# Reading a Nanobody Interface on a Bacterial Receiver Domain, Swap by Swap

The target is a bacterial response regulator receiver domain, the kind of signalling module that is typically switched by phosphorylation of an aspartate. The binder is a nanobody, a single antibody domain that reaches its target mostly through three loops, CDR1, CDR2 and CDR3.

Target sequence: MRKKEDKKRILIVDDDPAILDALRIVLEMEGYEVITLSSTDKIYKEVRSRKPSLILLDIWLPGGIDGTEVTRFIKAQEDLSHISVILISAVSNIRKMFKNSHADDFLAKPFDIDDVIEKANKYL

Starting nanobody: QVQLVESGGGLVQPGGSLRLSCAASGSSISSYYVGWYRQAPGEQRESVASMDQNGRTYYADSVKGRFTISRDNAKNTVALQMNSLKPEDTAVYYCHALREEDGELVFYWGQGTQVTVSS

Co-folded model of the target and the binder:
Amino acid sequence: MRKKEDKKRILIVDDDPAILDALRIVLEMEGYEVITLSSTDKIYKEVRSRKPSLILLDIWLPGGIDGTEVTRFIKAQEDLSHISVILISAVSNIRKMFKNSHADDFLAKPFDIDDVIEKANKYL
Amino acid sequence: QVQLVESGGGLVQPGGSLRLSCAASGSSISSYYVGWYRQAPGEQRESVASMDQNGRTYYADSVKGRFTISRDNAKNTVALQMNSLKPEDTAVYYCHALREEDGELVFYWGQGTQVTVSS
């Protein structure tokens, strides 16, 4: 691992390319390295190879997959449970879904740019 | 690779109970994160209950206290005991299994079983 110049790394998983692009731009401007995925199939491969410190994960994923379940699956892996997970959702009751997800925080769509930055800084 | 077949769905009155069962074949479920999703007409699938390979469970808020997931590794089955059923529980229920395979997160699904709760 390179020393103090290594960027902290964020993985974003969302099937909406506009959301991925918006979040990438904002977080890259803050100095983070950003990895984007439009589905869950490669999430393990990216997590193990790129070792992100934070995952932003949409609750509604392609194939009818529930992002809260993906979060619980990741957190159940002892070697990955240290990774912070923030759920992203447009649903009006995201706080209720968040409570049983084992995620560290949540971010409502449409998101406020300052809120995105604040939460990224909090967990990195 | 695992194959999953659900059974136990049906019609029940509000306040009633049903037990869903999911028979697995092709692989032992002991190495899988297992669970139940449901999908009501016009809605997205949602995770209802799940259990990791160490027995740790999750329940959606809407079913907590009423539903119980269990697994029997010796019989290679997963079950969902559903008590105090409400009309809102009406949906197709899918058994699923989830595991990392060759660096990819792989989901396996059953065909679904209909649960209808009506007064």
């Amino acid at each position: 691992m390179r020393k103090k110049e290594d960027k902290k790394r964020i993985l974003i998983v969302d099937d909406d390319p506009a959301i991925l692009d918006a979040l990438r731009i904002v977080l890259e401007m803050e100095g983070y390295e950003v990895i984007t995925l439009s589905s869950t199939d490669k999430i393990y491969k990216e997590v193990r190879s790129r070792k992100p410190s934070l995952i932003l994960l949409d609750i509604w994923l392609p194939g009818g997959i529930d992002g809260t379940e993906v979060t619980r699956f990741i957190k159940a892996q002892e070697d990955l449970s240290h990774i912070s997970v923030i759920l992203i959702s447009a649903v009006s009751n995201i706080r209720k879904m968040f409570k049983n997800s084992h995620a560290d925080d949540f971010l409502a769509k449409p998101f406020d740019i300052d809120d995105v930055i604040e939460k990224a800084n909090k967990y990195l | 690779q695992v194959q999953l077949v659900e059974s136990g769905g049906g019609l029940v009155q509000p306040g009633g109970s049903l037990r869903l069962s999911c028979a697995a074949s092709g692989s032992s479920i002991s190495s899988y994160y297992v669970g139940w999703y449901r999908q009501a007409p016009g809605e997205q699938r949602e995770s209802v209950a799940s259990m990791d390979q160490n027995g740790r469970t999750y329940y959606a808020d809407s079913v907590k206290g009423r539903f119980t997931i269990s697994r029997d590794n010796a019989k290679n089955t997963v079950a969902l005991q559903m008590n105090s059923l409400k009309p809102e529980d009406t949906a197709v229920y899918y058994c699923h299994a989830l595991r990392e395979e060759d660096g990819e997160l792989v989901f396996y699904w059953g065909q679904g079983t209909q649960v209808t709760v009506s007064s």

Residues are numbered sequentially along each chain as shown, not by an antibody scheme. The site on the target combines helix residues (K42, I43, Y44, K45, E69, R72, F73, K96, K99, N100) with loop residues (T40, D41, W60, G63, G64, I65, D66, Q77, H102). It offers greasy and aromatic surface at I43, Y44, W60, I65 and F73, set among many charges: lysines and R72 on one side of the ledger, D41, D66 and E69 on the other.

"Ahead" and "behind" below reflect computed interface scores, not measured affinities, and the structures are modelled too. Each step is compared with the reference, the best design so far, which changes only when a step comes out ahead.

## 1. S50R in CDR2

What happens when the small serine at binder position 50 becomes a long, positively charged arginine?

Prediction: the swap comes out far behind, and the starting design stays the reference. S50 only grazes the target's E69 and R72. The model finds no reliable placement for R50, so no new contact can be credited to it. A likely reason is charge: arginine could suit E69, but it also brings a second positive group close to R72.

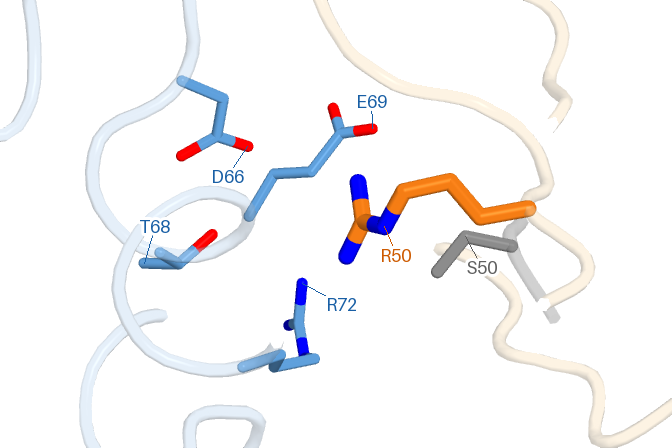
Close-up of S50R near the target's D66, T68, E69 and R72, with the old side chain in gray, the new one in orange and the target's residues in blue. Dashes in these pictures mark polar contacts in a single prediction; the text follows the consensus of the predictions, so the two can differ.

## 2. E100L in CDR3

How does the design fare when the charged glutamate at position 100 becomes a greasy leucine?

Prediction: this one comes out ahead and becomes the new reference. E100 rests against the target's Y44 and forms a salt bridge with R48. L100 gives up the salt bridge, keeps Y44 and adds F73. Elsewhere, the binder's Y33 trades its packing on E69 and R72 for a hydrogen bond to Q77, while Y37 picks up I65. The gain probably reflects a greasy side chain suiting two aromatic neighbors better than a charged one does.

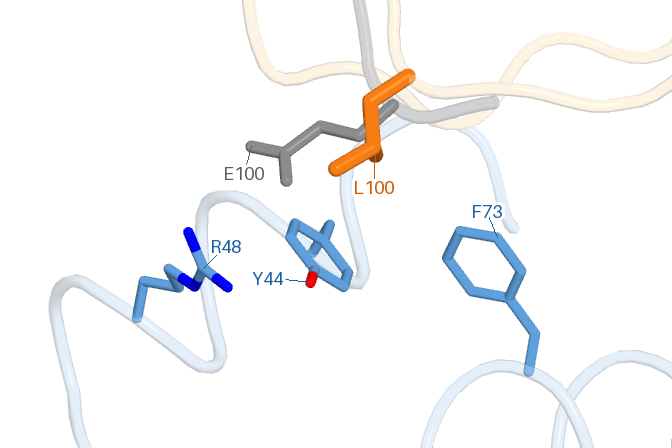
Close-up of E100L with the target's Y44, R48 and F73.

## 3. L98T in CDR3

Can threonine, smaller and more polar, stand in for the leucine at position 98?

Prediction: far behind, so the reference is unchanged. L98 sits against the target's E69 and F73, whereas T98 has no dependable position in the model. Threonine is probably too small and too polar to replace leucine's greasy contact with F73.

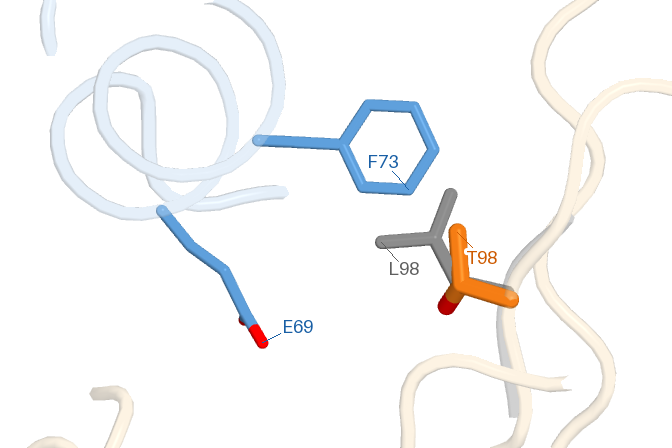
Close-up of L98T with the target's E69 and F73.

## 4. E104D in CDR3

Does it matter if the acid at position 104 is shortened by swapping glutamate for aspartate?

Prediction: the shorter acid comes out ahead, and D104 joins the reference. E104 pairs with the target's K42 while lying close to D41, which carries the same negative charge. D104 is still near D41, but it now packs against K42 and forms salt bridges with both K42 and K45. Engaging a second lysine is a plausible source of the gain, since the negative charge is then balanced by two positive ones.

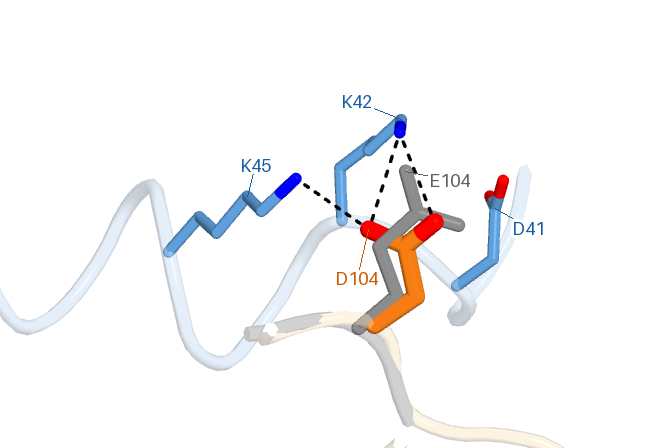
Close-up of E104D with the target's D41, K42 and K45.

## 5. L98G in CDR3

What if position 98 loses its side chain altogether, with glycine replacing leucine?

Prediction: the design falls far behind, and L98 stays in the reference. Where L98 packs against the target's E69 and F73, G98 merely grazes F73. Nearby, Y33 recovers packing on E69, but the hydrogen bond from S47's backbone to D66 disappears, as does L105's packing on I43. The simplest inference is that glycine has no side chain with which to cover F73.

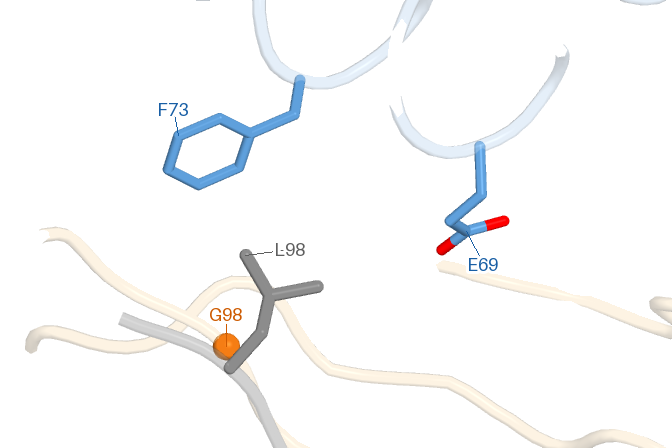
Close-up of L98G with the target's E69 and F73.

## 6. F107L in CDR3

Is leucine an adequate substitute for the phenylalanine at position 107?

Prediction: the swap lands far behind, and F107 is kept. Both side chains pack on the target's I65. With L107 in place, Y33 gains packing on E69, and W109 packs on G64 and uses its side chain to hydrogen-bond G63's backbone; L105 loses I43. These contacts do not account for so large a drop. Leucine's smaller, non-aromatic side chain may simply fill the space less well.

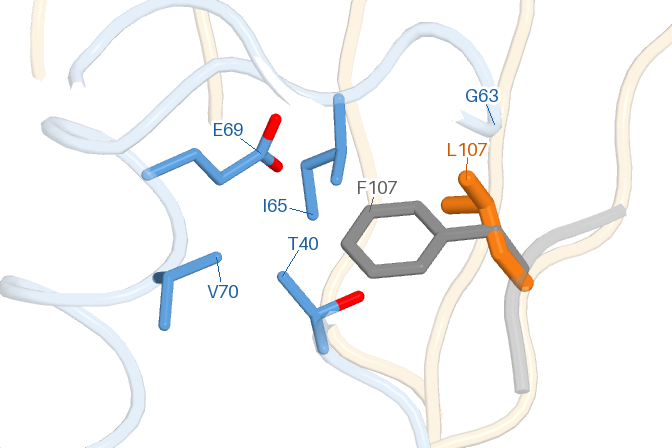
Close-up of F107L with the target's T40, G63, I65, E69 and V70.

## 7. L98R/D102L in CDR3

What do two simultaneous swaps do, one putting arginine at position 98 and the other leucine at position 102?

Prediction: the pair comes out far behind, leaving the reference as it was. Before the change, L98 packs on the target's E69 and F73, and D102's backbone hydrogen-bonds K45. Afterwards, neither new residue can be placed reliably. Replacing a greasy side chain with a charged one beside F73 is a likely part of the problem, but the two swaps came together and their effects cannot be separated here.

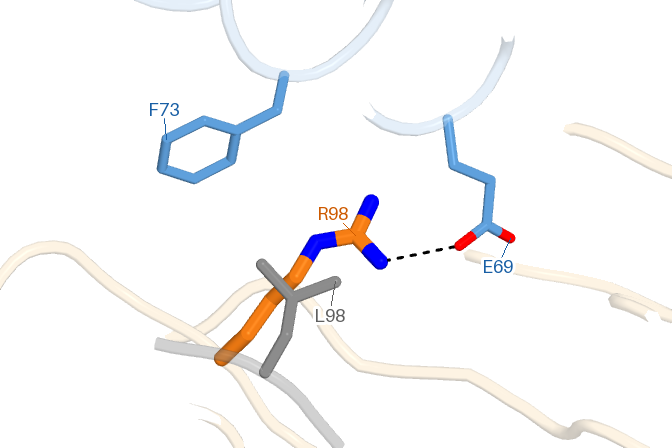
Close-up of L98R, from the L98R/D102L pair, with the target's E69 and F73.

## 8. F107P in CDR3

How does position 107 respond to proline, a compact and rigid residue, in place of phenylalanine?

Prediction: behind, so F107 remains. The phenylalanine's packing on the target's I65 shrinks to a light touch on I65 and G63. Y33 gains contacts with E69 and R72, and W109 gains G64, yet Y37 no longer packs on D66, and S47 loses its hydrogen bonds to D66 and R72. Proline probably offers too little greasy surface to cover I65 as phenylalanine does.

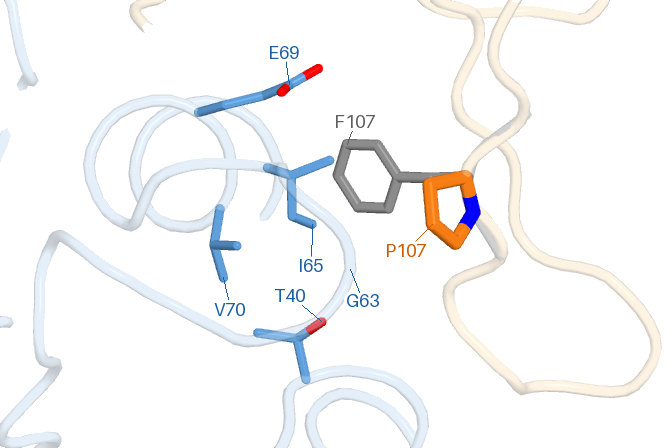
Close-up of F107P with the target's T40, G63, I65, E69 and V70.

## 9. D102Y in CDR3

Does the identity of the side chain at position 102 matter when aspartate becomes a bulky tyrosine?

Prediction: the two designs come out level, and the reference keeps D102. In both, the residue's backbone hydrogen-bonds the target's K45. Because that bond does not depend on the side chain, a change from acid to aromatic ring could plausibly pass with little effect.

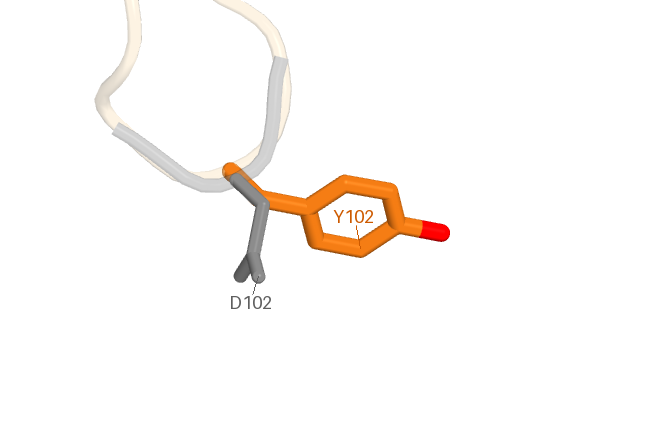
Close-up of D102Y, where no target residue lies close enough to be drawn.

## 10. Q53M/L98F in CDR2 and CDR3

What happens when methionine replaces glutamine at position 53 and phenylalanine replaces leucine at position 98?

Prediction: together they come out ahead, and both swaps enter the reference. Position 53 has no steady contact with the target before or after. F98 packs on the same residues as L98 did, E69 and F73. Around them, L105 shifts its packing from I43 to D41, S47 loses a hydrogen bond to R72, and D61 loses a salt bridge with K99. An aromatic ring facing F73 is an appealing explanation, but nothing here isolates it from Q53M.

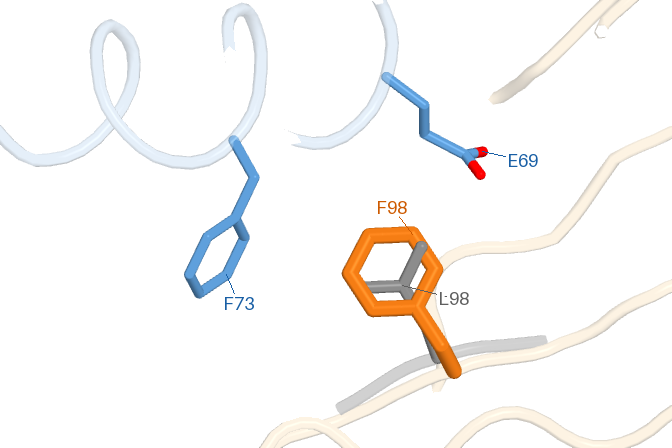
Close-up of L98F, from the Q53M/L98F pair, with the target's E69 and F73.

## 11. Y33L in CDR1

Can a leucine do the job of the tyrosine at position 33?

Prediction: it comes out behind, and Y33 stays. Tyrosine and leucine both pack on the target's F73, and the only other listed change is that L105 stops packing on D41. The contacts explain this only in part; leucine's lack of an aromatic ring to set against F73 may contribute.

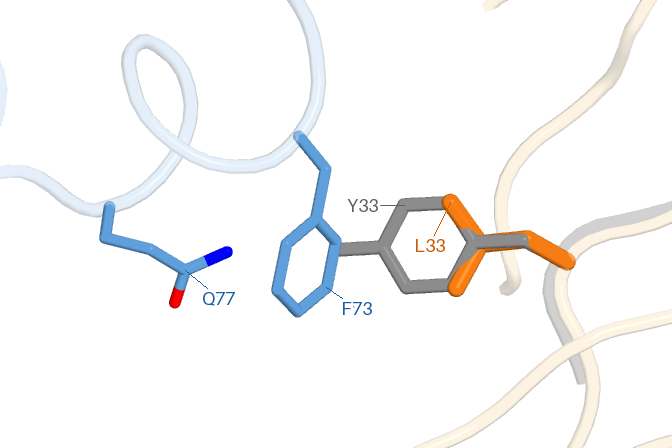
Close-up of Y33L with the target's F73 and Q77.

## 12. S50E in CDR2

What does a negative charge do at position 50, with glutamate replacing serine?

Prediction: no real difference, so S50 is retained. The serine only brushes the target's E69 and R72. E50 forms a salt bridge with R72 and packs on E69, and D61 gains a salt bridge with K99. But E50 and E69 are both negative, and that repulsion may cancel what the new salt bridge offers.

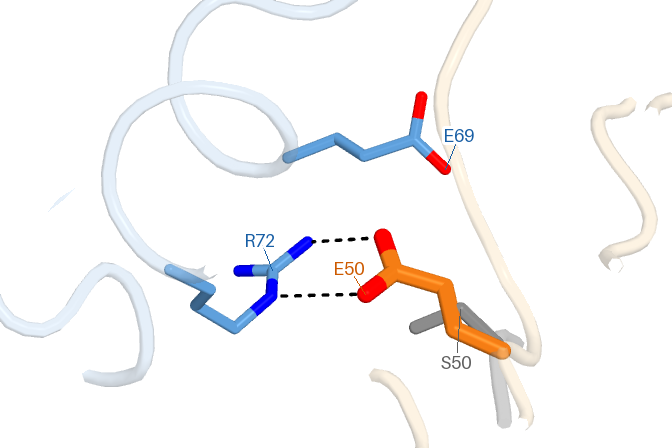
Close-up of S50E with the target's E69 and R72.

## 13. R56E in CDR2

Does reversing the charge at position 56, from arginine to glutamate, change the picture?

Prediction: it comes out level, and the reference keeps R56. The arginine makes only marginal contact with the target's H102, and E56 makes no lasting contact at all. With so little interaction to lose, a muted response is unsurprising.

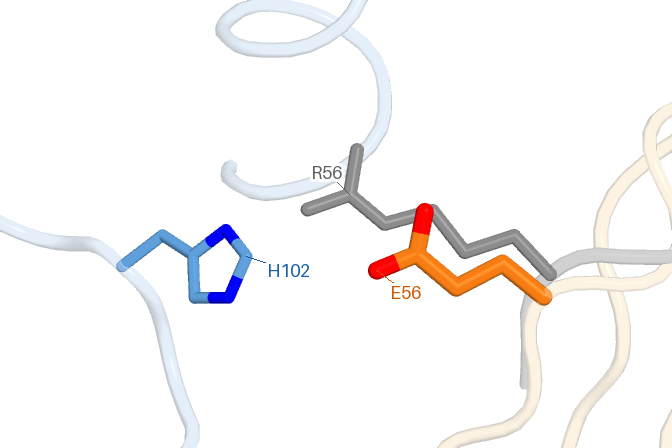
Close-up of R56E with the target's H102.

## 14. G103I/D104N in CDR3

How do two neighboring swaps fare, isoleucine for glycine at 103 and asparagine for aspartate at 104?

Prediction: the pair comes out behind, and neither is adopted. I103 gains packing on the target's K45, where G103 only skimmed K45 and Y44. D104's salt bridges with K42 and K45 vanish, leaving N104 barely in touch with D41 and K42. D102's backbone bond to K45 is also lost, along with L105's packing on D41 and W109's on I65, while Y33 gains a hydrogen bond to Q77. Neutral asparagine cannot form salt bridges with the lysines, a likely factor, though I103 may share the blame.

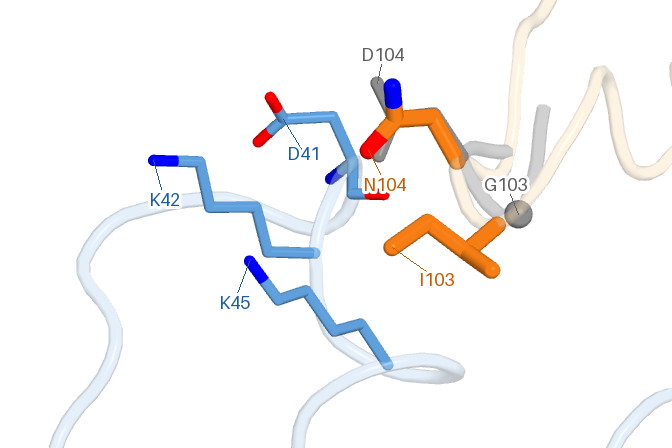
Close-up of G103I/D104N with the target's D41, K42 and K45.

## 15. S31G/R56E in CDR1 and CDR2

What if glycine replaces serine at position 31 while glutamate replaces arginine at position 56?

Prediction: the result is level, and the reference stands. Position 31 has no steady contact with the target in either version, and R56 gives up only its faint touch on H102. Both positions appear to lie at the margins of the interface, which fits the absence of a clear effect.

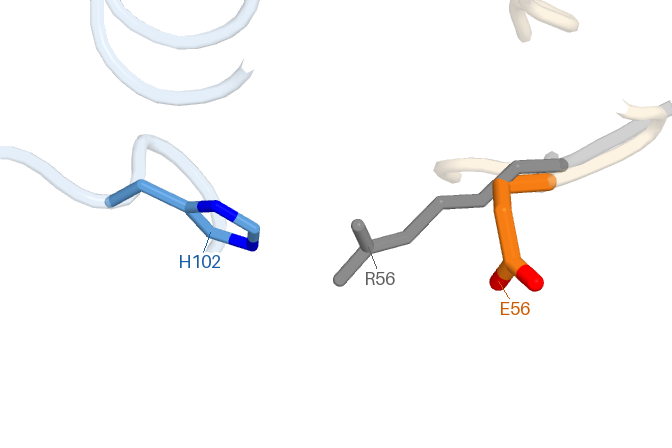
Close-up of R56E, from the S31G/R56E pair, with the target's H102.

## 16. F107L in CDR3, on the current reference

Does leucine at position 107 fare differently now that the surrounding loop has changed?

Prediction: it still comes out behind, and F107 stays. The phenylalanine packs on the target's T40 and I65; L107 keeps I65 but exchanges T40 for G64. H96 and F98 gain packing on I65, and W109's side chain hydrogen-bonds G63's backbone. Against that, Y37 loses its packing on E69, and S47 loses both its backbone bond to D66 and its packing there. Leucine's smaller size may again leave this region less well filled.

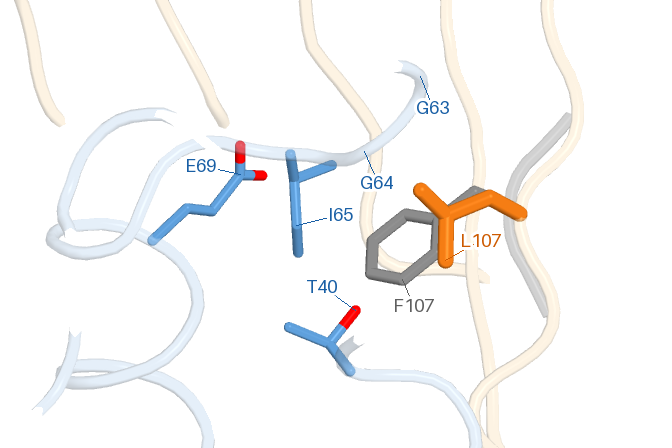
Close-up of F107L on the current reference with the target's T40, G63, G64, I65 and E69.

## The best design

The overall best is the reference set at step 10. It carries E100L, E104D, Q53M and L98F, and it comes out far ahead of the starting design in the prediction.

Final nanobody: QVQLVESGGGLVQPGGSLRLSCAASGSSISSYYVGWYRQAPGEQRESVASMDMNGRTYYADSVKGRFTISRDNAKNTVALQMNSLKPEDTAVYYCHAFRLEDGDLVFYWGQGTQVTVSS

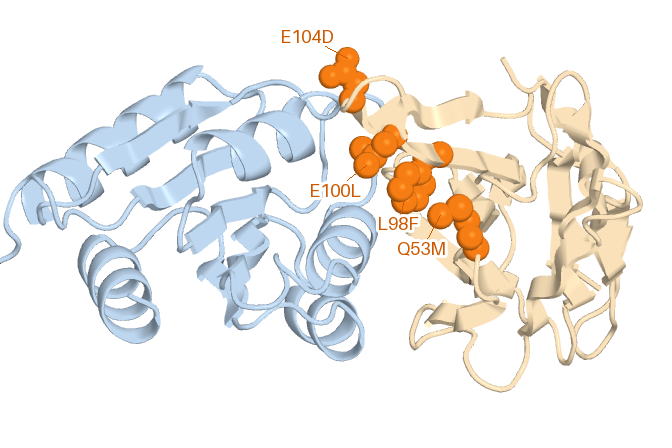
The whole final complex, with the target in pale blue, the binder in pale orange and the side chains that differ from the start shown as orange spheres.

## What this target wants from a binder

The predictions favor a CDR3 that places greasy side chains over the target's aromatic surface and an acid beside its lysines. At position 98, the side chain should be large and greasy to cover F73. Threonine and glycine both fall far behind, as does arginine, though arginine was tried only alongside D102L. Phenylalanine is in the best design, but its advantage over leucine is not separated from Q53M. At position 100, leucine suits Y44 and F73 better than glutamate does.

Position 104 favors a short acid that reaches both K42 and K45. Losing that charge is probably costly, although the evidence comes from a paired swap. Position 107 favors phenylalanine near I65: leucine and proline both come out behind, for reasons the contacts only partly show. In CDR1, tyrosine at 33 is preferred to leucine against F73.

Other positions look more forgiving. At 102, the backbone bond to K45 seems to matter more than the side chain, since tyrosine performs as well as aspartate. Position 50 accepts serine or glutamate, but arginine beside R72 is best avoided. Position 56 tolerates a reversed charge, and glycine at 31 shows no clear effect when paired with that reversal. In short, the predictions favor keeping the greasy contacts with F73, Y44 and I65, keeping the acid near K42 and K45, and not placing positive charge next to R72.